# Changing a nanobody against a Bdelloidea deoxynucleoside kinase domain-containing protein

Target sequence: MLYNDPHRWGFTFQANAQMSLAKLHQQPAKAPVKVMERSIYSARYCFVENLYKNKILQPVEYEILKDCFEVLVSNDSCHLDLIVYLRTSPETCLERIKTRNRPEEHSITLDYLYQLHECHEQWLSSETRTMKTPVLIIDADQTREHVYSETNTHLINLASC

Starting nanobody, numbered sequentially: QVQLQESGGGVVGPGGSLRLACAFSGRTSSIDMVAWFRQTPGEERDFVAAINLLVEMTSYGDFVEGRFTITRDNAKNTVNLQMNFLKPEDTADYYCAAFDLYSLLPLPHYWGQGTQVTVSS

Co-folded model of the target and the binder:
Amino acid sequence: MLYNDPHRWGFTFQANAQMSLAKLHQQPAKAPVKVMERSIYSARYCFVENLYKNKILQPVEYEILKDCFEVLVSNDSCHLDLIVYLRTSPETCLERIKTRNRPEEHSITLDYLYQLHECHEQWLSSETRTMKTPVLIIDADQTREHVYSETNTHLINLASC
Amino acid sequence: QVQLQESGGGVVGPGGSLRLACAFSGRTSSIDMVAWFRQTPGEERDFVAAINLLVEMTSYGDFVEGRFTITRDNAKNTVNLQMNFLKPEDTADYYCAAFDLYSLLPLPHYWGQGTQVTVSS
Repeated sequence: MLYNDPHRWGFTFQANAQMSLAKLHQQPAKAPVKVMERSIYSARYCFVENLYKNKILQPVEYEILKDCFEVLVSNDSCHLDLIVYLRTSPETCLERIKTRNRPEEHSITLDYLYQLHECHEQWLSSETRTMKTPVLIIDADQTREHVYSETNTHLINLASC
Repeated sequence: QVQLQESGGGVVGPGGSLRLACAFSGRTSSIDMVAWFRQTPGEERDFVAAINLLVEMTSYGDFVEGRFTITRDNAKNTVNLQMNFLKPEDTADYYCAAFDLYSLLPLPHYWGQGTQVTVSS
């Protein structure tokens, strides 16, 4: 008897994401600063954790993803110099998702966004974080123009040292 | 926006072969995985095959049993599914799906319209 459990490919997509992000970390920078939209750390601390909490990942799958992550990040190529956290409330996220009205996103709930938000807060806002990478937190509840201006101002200040 | 277009479906006899193609266009730079699913009426979609576009690793559903091969054509921005030794049980609508590396969802972000495969008499 052959069957597919829809929850089984959650592991497949996360394993692929780890490999993809590790590959992107390894790619040489073409400019003095390399910018990535997400890193292997966000996949590990936010998405893998959330899938396990929601019982989409089996315990052995979760342990494998954690172990794979540790192997991959032991490589110097995954080092980050700065994390920019665009902090947005779950309510604002949901409003923006509804406004852009993509059919594939219609199933996203406020509860799911709260879960993702909590994972990001625990990873990036905890005073007891073990990850030493500096974090720049930007209030992204504001208009796009304000967020761009605030982010650009902080990046210019860092470059001006 | 990413758009997916399946082609290559049709009618074939048992033991025959078909080659499905999934062409993807639009903002494809963040697409890191393309997968095939299939669906029979009244059932959920079953996983058929996937390929990671960055490291070129592949995976297959258990029922494939070595009969299908997923490949990438970089020049045409397509992912192909070669289906050999087709059985009547392979009759389904076949869907291409793409995973955006930056998606908020733990599921494929984009879906095609599907292509029908019928294996008969």

Every structure here, and every gain, loss or tie in binding, was computed rather than measured.

## Aspartate 32 to histidine, tyrosine 102 to phenylalanine

In the binder's CDR1, Asp32 hydrogen-bonded to target Ser20. In CDR3, Tyr102 lay against target Glu37 and Arg38, with a backbone hydrogen bond to the latter.

In the model, these changes appeared neutral, and the starting design remained the incumbent. His32 kept the bond and also reached target Asn16 and Ala17, but binder residues 102 and 103 lost their backbone bonds to target Arg38. Gains and losses may have cancelled.

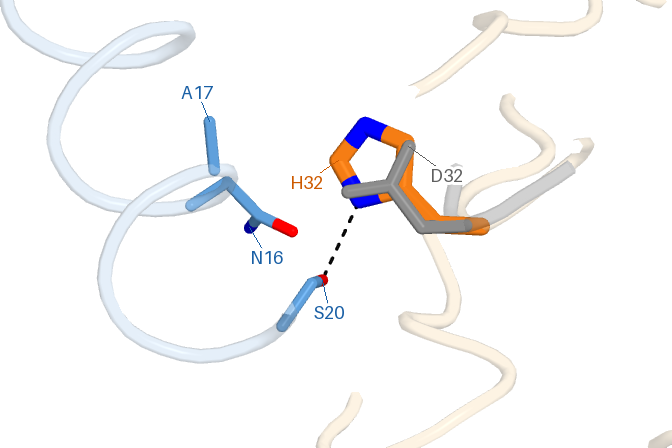
Aspartate 32 to histidine near target Asn16, Ala17 and Ser20, with the old side chain gray, the new one orange and target residues blue. Here and below, any dashes link polar atoms that lie close in one sampled model; the text goes by what most predictions agree on, which may be fewer bonds.

## Aspartate 32 to asparagine, tyrosine 102 to glutamate, leucine 104 to tryptophan, leucine 105 to tyrosine

Besides Asp32 and Tyr102, this variant replaced two CDR3 leucines. Leu104 touched target Ile97 and bonded through its backbone to target Tyr112, while Leu105 met target Ile108.

Together, the changes made for a far worse predicted binder. No reliable pose emerged, though two bulky rings may have crowded a patch suited to leucines.

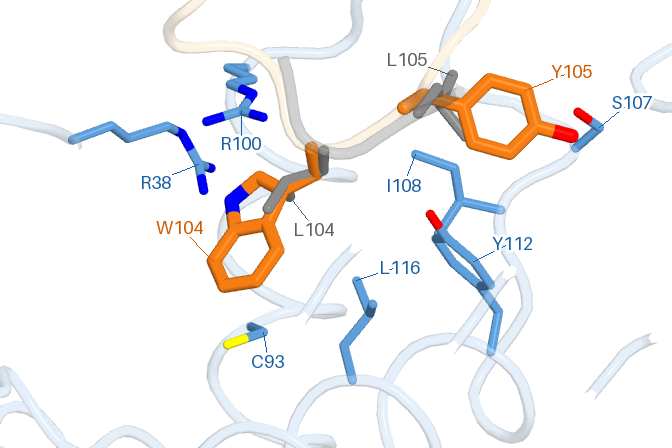
Leucine 104 to tryptophan and leucine 105 to tyrosine, near target Ile108 and Tyr112.

## Methionine 33 to leucine, leucine 54 to glycine, serine 59 to tyrosine, proline 108 to alanine

Binder Met33 touched target Asn16, CDR2's Leu54 covered target Ser20 and Leu24, and Pro108 met target Phe13. Binder Ser59 had no lasting partner.

These changes pushed predicted binding sharply downward, leaving the placement uncertain. Glycine and alanine offered less nonpolar surface and probably loosened their loops.

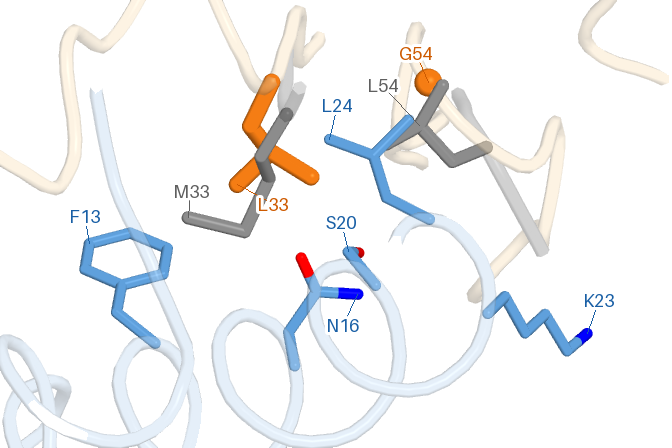
Methionine 33 to leucine and leucine 54 to glycine, near target Asn16, Ser20 and Leu24.

## Tyrosine 102 to phenylalanine, serine 103 to threonine, leucine 105 to tryptophan, proline 106 to alanine

All four sat in CDR3. Tyr102 and Ser103 made backbone bonds to target Arg38, Leu105 touched target Ile108, and Pro106 touched target Leu51.

The modelled complex was likely much looser than the incumbent's, and had no dependable pose. Added bulk at 105 or the loss of proline's rigidity could have disturbed the loop.

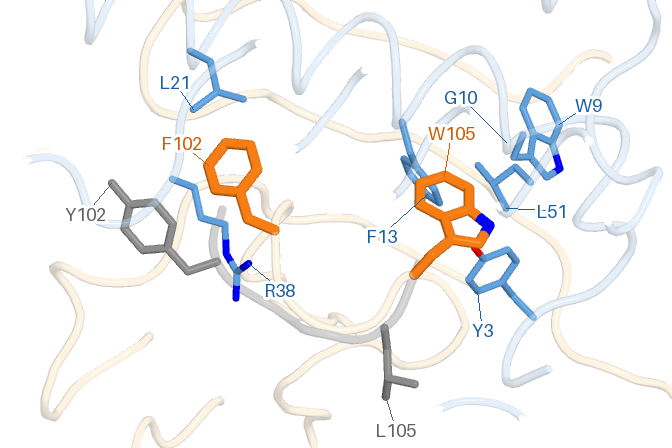
Leucine 105 to tryptophan and tyrosine 102 to phenylalanine, with target Phe13, Arg38 and Leu51.

## Aspartate 32 to histidine, threonine 58 to isoleucine

Binder Asp32 bonded to target Ser20, whereas Thr58 in CDR2 made no regular contact.

With both changes applied, binding was expected to strengthen greatly, and this variant became the incumbent. His32 again spread across target Asn16, Ala17 and Ser20, while framework Phe37 traded target Trp9 for Tyr3 and Phe13. Ile58 stayed off the target but may have steadied its strand. Since histidine had also appeared in a neutral variant, it could not be credited alone.

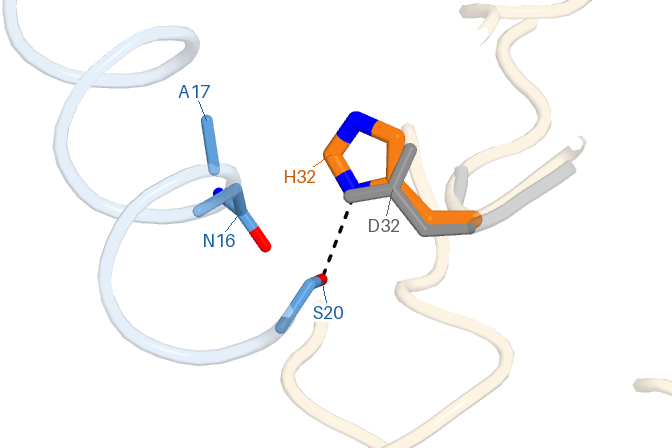
Aspartate 32 to histidine beside target Asn16, Ala17 and Ser20.

## Asparagine 52 to aspartate, leucine 54 to phenylalanine, tyrosine 102 to phenylalanine, histidine 109 to phenylalanine

In the new incumbent, Asn52 hydrogen-bonded to target Ser20 and Asn16, including the latter's backbone. Leu54 covered target Ser20, Lys23 and Leu24, Tyr102 met target Glu37 and Arg38, and His109 met target Glu104.

In the calculation, this set appeared to compromise binding severely, and no trustworthy pose resulted. Aspartate lacks asparagine's hydrogen-bond donor, which may have broken the network at 52.

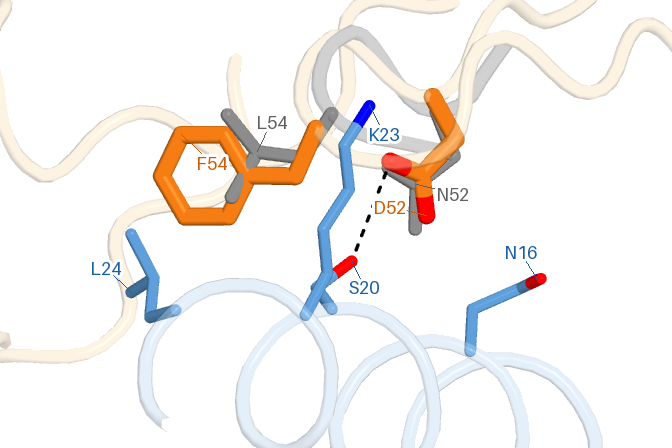
Leucine 54 to phenylalanine and asparagine 52 to aspartate, near target Asn16, Ser20 and Lys23.

## Leucine 54 to lysine, leucine 101 to asparagine

These binder leucines shared a target helix, with Leu54 on Ser20, Lys23 and Leu24, and CDR3's Leu101 on Ala17, Ser20, Leu21 and Leu24.

The pair made for a much poorer predicted binder. The pose moved, Lys54 only grazed target Lys23, and Asn101 held no steady contact. Polar groups probably suited this greasy face badly, and the lysines may have repelled each other.

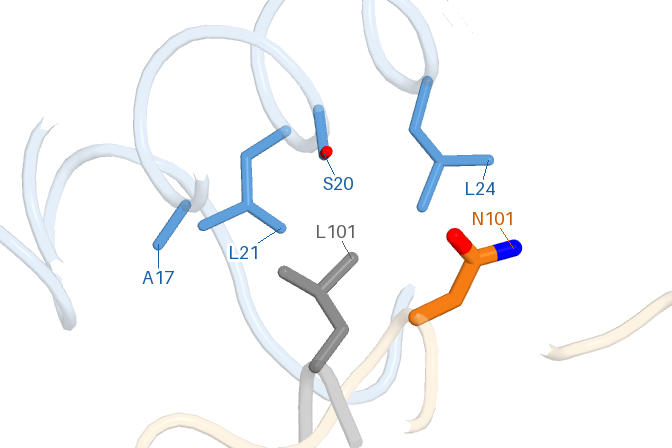
Leucine 101 to asparagine near target Ala17, Ser20, Leu21 and Leu24.

## Asparagine 52 to histidine, leucine 54 to valine

Within CDR2, Asn52 bonded to target Asn16 and Ser20, and Leu54 reached target Lys23 and Leu24.

The changes drove computed binding steeply downward, with no settled pose. Histidine may have been unable to copy the amide's bonding geometry, and valine may have been too short.

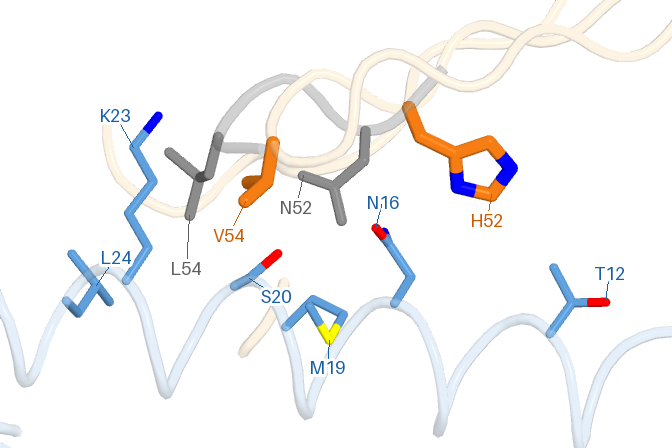
Asparagine 52 to histidine and leucine 54 to valine, near target Asn16, Ser20 and Leu24.

## Valine 34 to isoleucine, glutamate 56 to aspartate, tyrosine 102 to phenylalanine, tyrosine 110 to lysine

Binder Val34 and Glu56 had no steady partners. Tyr102 rested on target Glu37 and Arg38, and Tyr110 on target Glu104.

The predicted complex was likely tighter than the incumbent's, so all four changes were carried forward. Phe102 kept its partners, while the other three made no lasting contact. Binder Glu44 gained target Asn4 and binder Met57 gained target Asn16, though binder Leu104 lost target Leu116. These contacts did not clearly explain the improvement.

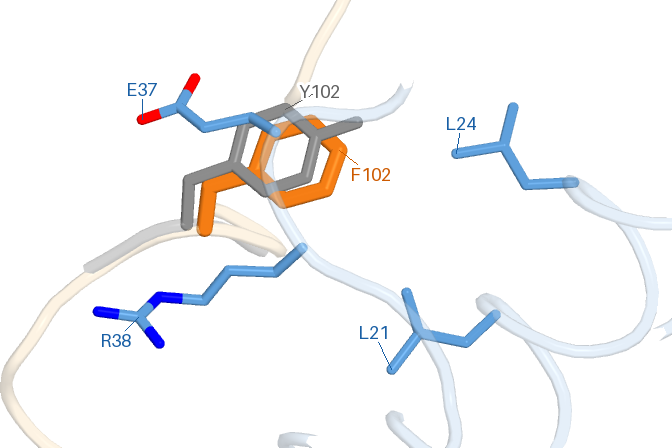
Tyrosine 102 to phenylalanine near target Glu37 and Arg38.

## Asparagine 52 to aspartate, aspartate 56 to glycine, isoleucine 58 to threonine, histidine 109 to phenylalanine

Binder Asn52 bonded to target Asn16 and Ser20, and His109 touched target Glu104. Binder Asp56 and Ile58 stayed off the target.

With these changes, binding was expected to weaken greatly. The binder shifted, Asp52 bonded only to target Ser20, and Phe109 merely brushed target Glu104. The missing bonds to target Asn16 were one plausible cause.

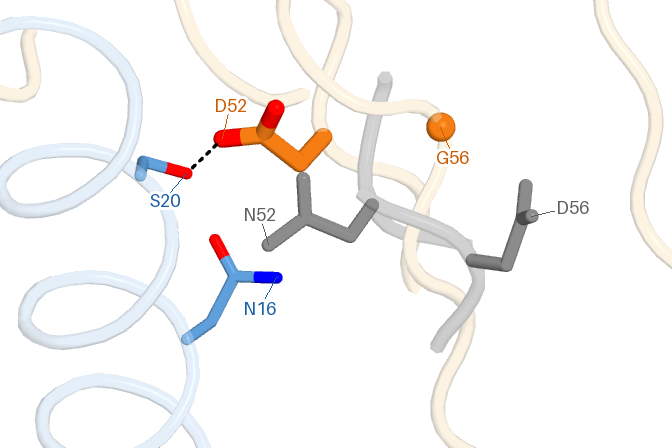
Asparagine 52 to aspartate and aspartate 56 to glycine, with target Asn16 and Ser20.

## Histidine 32 to aspartate, serine 103 to aspartate

Binder His32 covered target Asn16, Ala17 and Ser20, while Ser103 lightly touched the target's Phe47.

In the model, the two aspartates appeared to compromise binding heavily. Asp32 scarcely reached target Ser20, Asp103 had no steady partner, and several binder residues left target Phe13. Losing the ring's coverage and placing a charge near a phenylalanine could both have hurt.

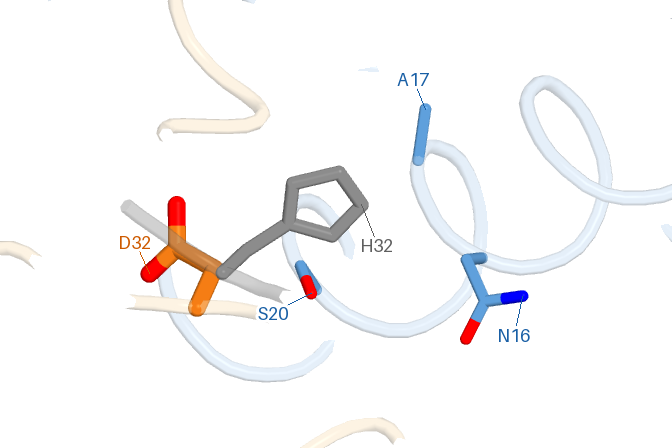
Histidine 32 to aspartate beside target Asn16, Ala17 and Ser20.

## Histidine 32 to aspartate, aspartate 56 to glutamate, phenylalanine 102 to tyrosine, serine 103 to aspartate

Alongside His32 and Ser103, this variant changed binder Asp56, which lacked a partner, and Phe102, which lay on target Glu37 and Arg38.

The result was a far worse predicted binder. Asp32 bonded to target Ser20, but the pose slid, carrying Tyr102 onto target Ser20, Leu21 and Leu24. The aspartate pair shared with the previous variant was the likeliest cause.

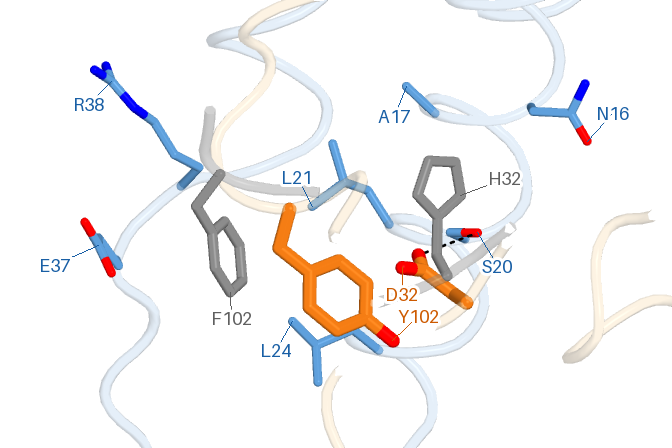
Phenylalanine 102 to tyrosine and histidine 32 to aspartate, with target Ser20, Leu21, Glu37 and Arg38.

## Leucine 101 to methionine, phenylalanine 102 to tyrosine

Binder Leu101 spanned target Ala17, Ser20, Leu21 and Leu24, and Phe102 met target Glu37 and Arg38.

These changes left predicted binding about where it was, and the incumbent stood. Met101 touched only target Leu24, while Tyr102 kept both partners and added a backbone bond to target Arg38. Both changes preserved side-chain character, which may explain the tolerance.

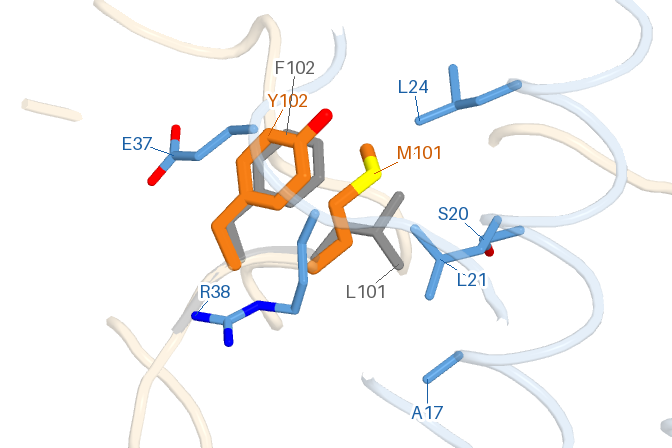
Phenylalanine 102 to tyrosine and leucine 101 to methionine, near target Leu24, Glu37 and Arg38.

## Leucine 54 to tryptophan, phenylalanine 99 to tyrosine, leucine 101 to tyrosine, phenylalanine 102 to leucine

Binder Leu54 touched target Ser20 and Lys23, and Phe99 touched target Phe13. Leu101 spanned target Ala17 to Leu24, and Phe102 met target Glu37 and Arg38.

The modelled complex was likely looser than the incumbent's. In a shifted pose, Trp54 kept only target Ser20 and Tyr101 only target Leu24. Tyr99 added target Trp9, and Leu102 bonded to target Arg38 through its backbone. The larger rings may have displaced the binder along the helix.

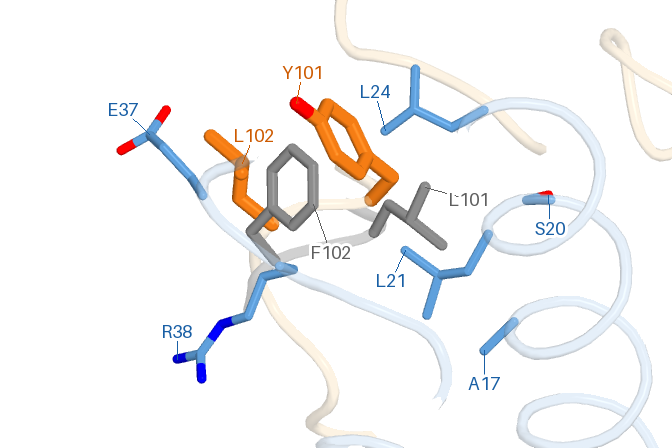
Leucine 101 to tyrosine and phenylalanine 102 to leucine, near target Leu24, Glu37 and Arg38.

## Asparagine 52 to leucine, leucine 54 to alanine, phenylalanine 99 to valine, leucine 107 to asparagine

Binder Asn52 bonded to target Asn16 and Ser20. Leu54 met target Ser20 and Lys23, Phe99 met target Phe13, and Leu107 met target Leu2 and Tyr3.

With these changes, binding was expected to weaken drastically, and no credible pose remained. Hydrogen bonds and hydrophobic packing were probably lost together.

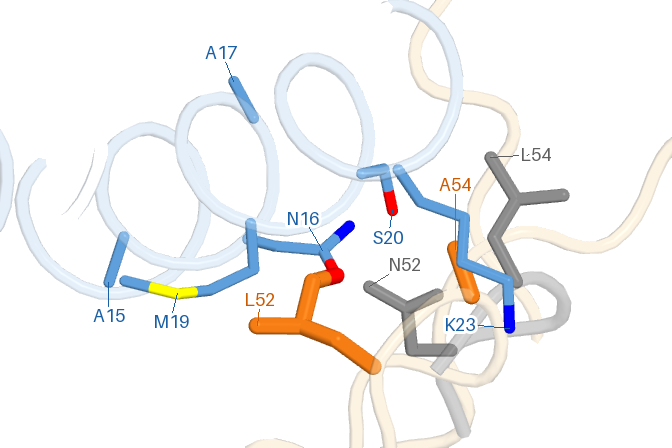
Asparagine 52 to leucine and leucine 54 to alanine, near target Asn16, Ser20 and Lys23.

## The final design and what the predictions favored

The best design carried His32, Ile34, Asp56, Ile58, Phe102 and Lys110. It had a confidently modelled interface and was predicted to bind far better than the start.

Final sequence: QVQLQESGGGVVGPGGSLRLACAFSGRTSSIHMIAWFRQTPGEERDFVAAINLLVDMISYGDFVEGRFTITRDNAKNTVNLQMNFLKPEDTADYYCAAFDLFSLLPLPHKWGQGTQVTVSS

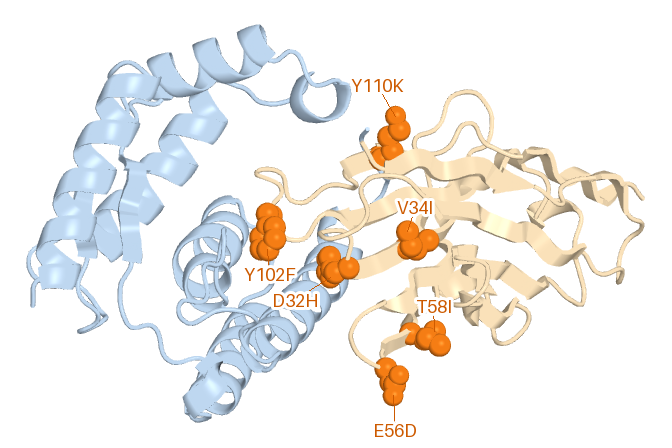
The final complex, with the target pale blue, the binder pale orange and side chains that differ from the start as orange spheres.

Against the target helix running from Phe13 to Leu24, the predictions favored binder histidine at 32, asparagine's hydrogen-bonding amide at 52, leucine at 54, phenylalanine at 99, and leucine or possibly methionine at 101. Either phenylalanine or tyrosine served at 102, against target Glu37 and Arg38. Binder Leu104, Leu105 and Pro106 supplied compact nonpolar contacts, while framework Phe37 and Phe47 met the target's aromatic residues and Asp62 formed a salt bridge with target Arg8.

The predictions argued against replacing binder Asn52 or Leu54, putting polar or bulky residues at 101, placing large rings at 104 and 105, or pairing aspartates at 32 and 103. Because changes always came in groups, each of these preferences remained an inference.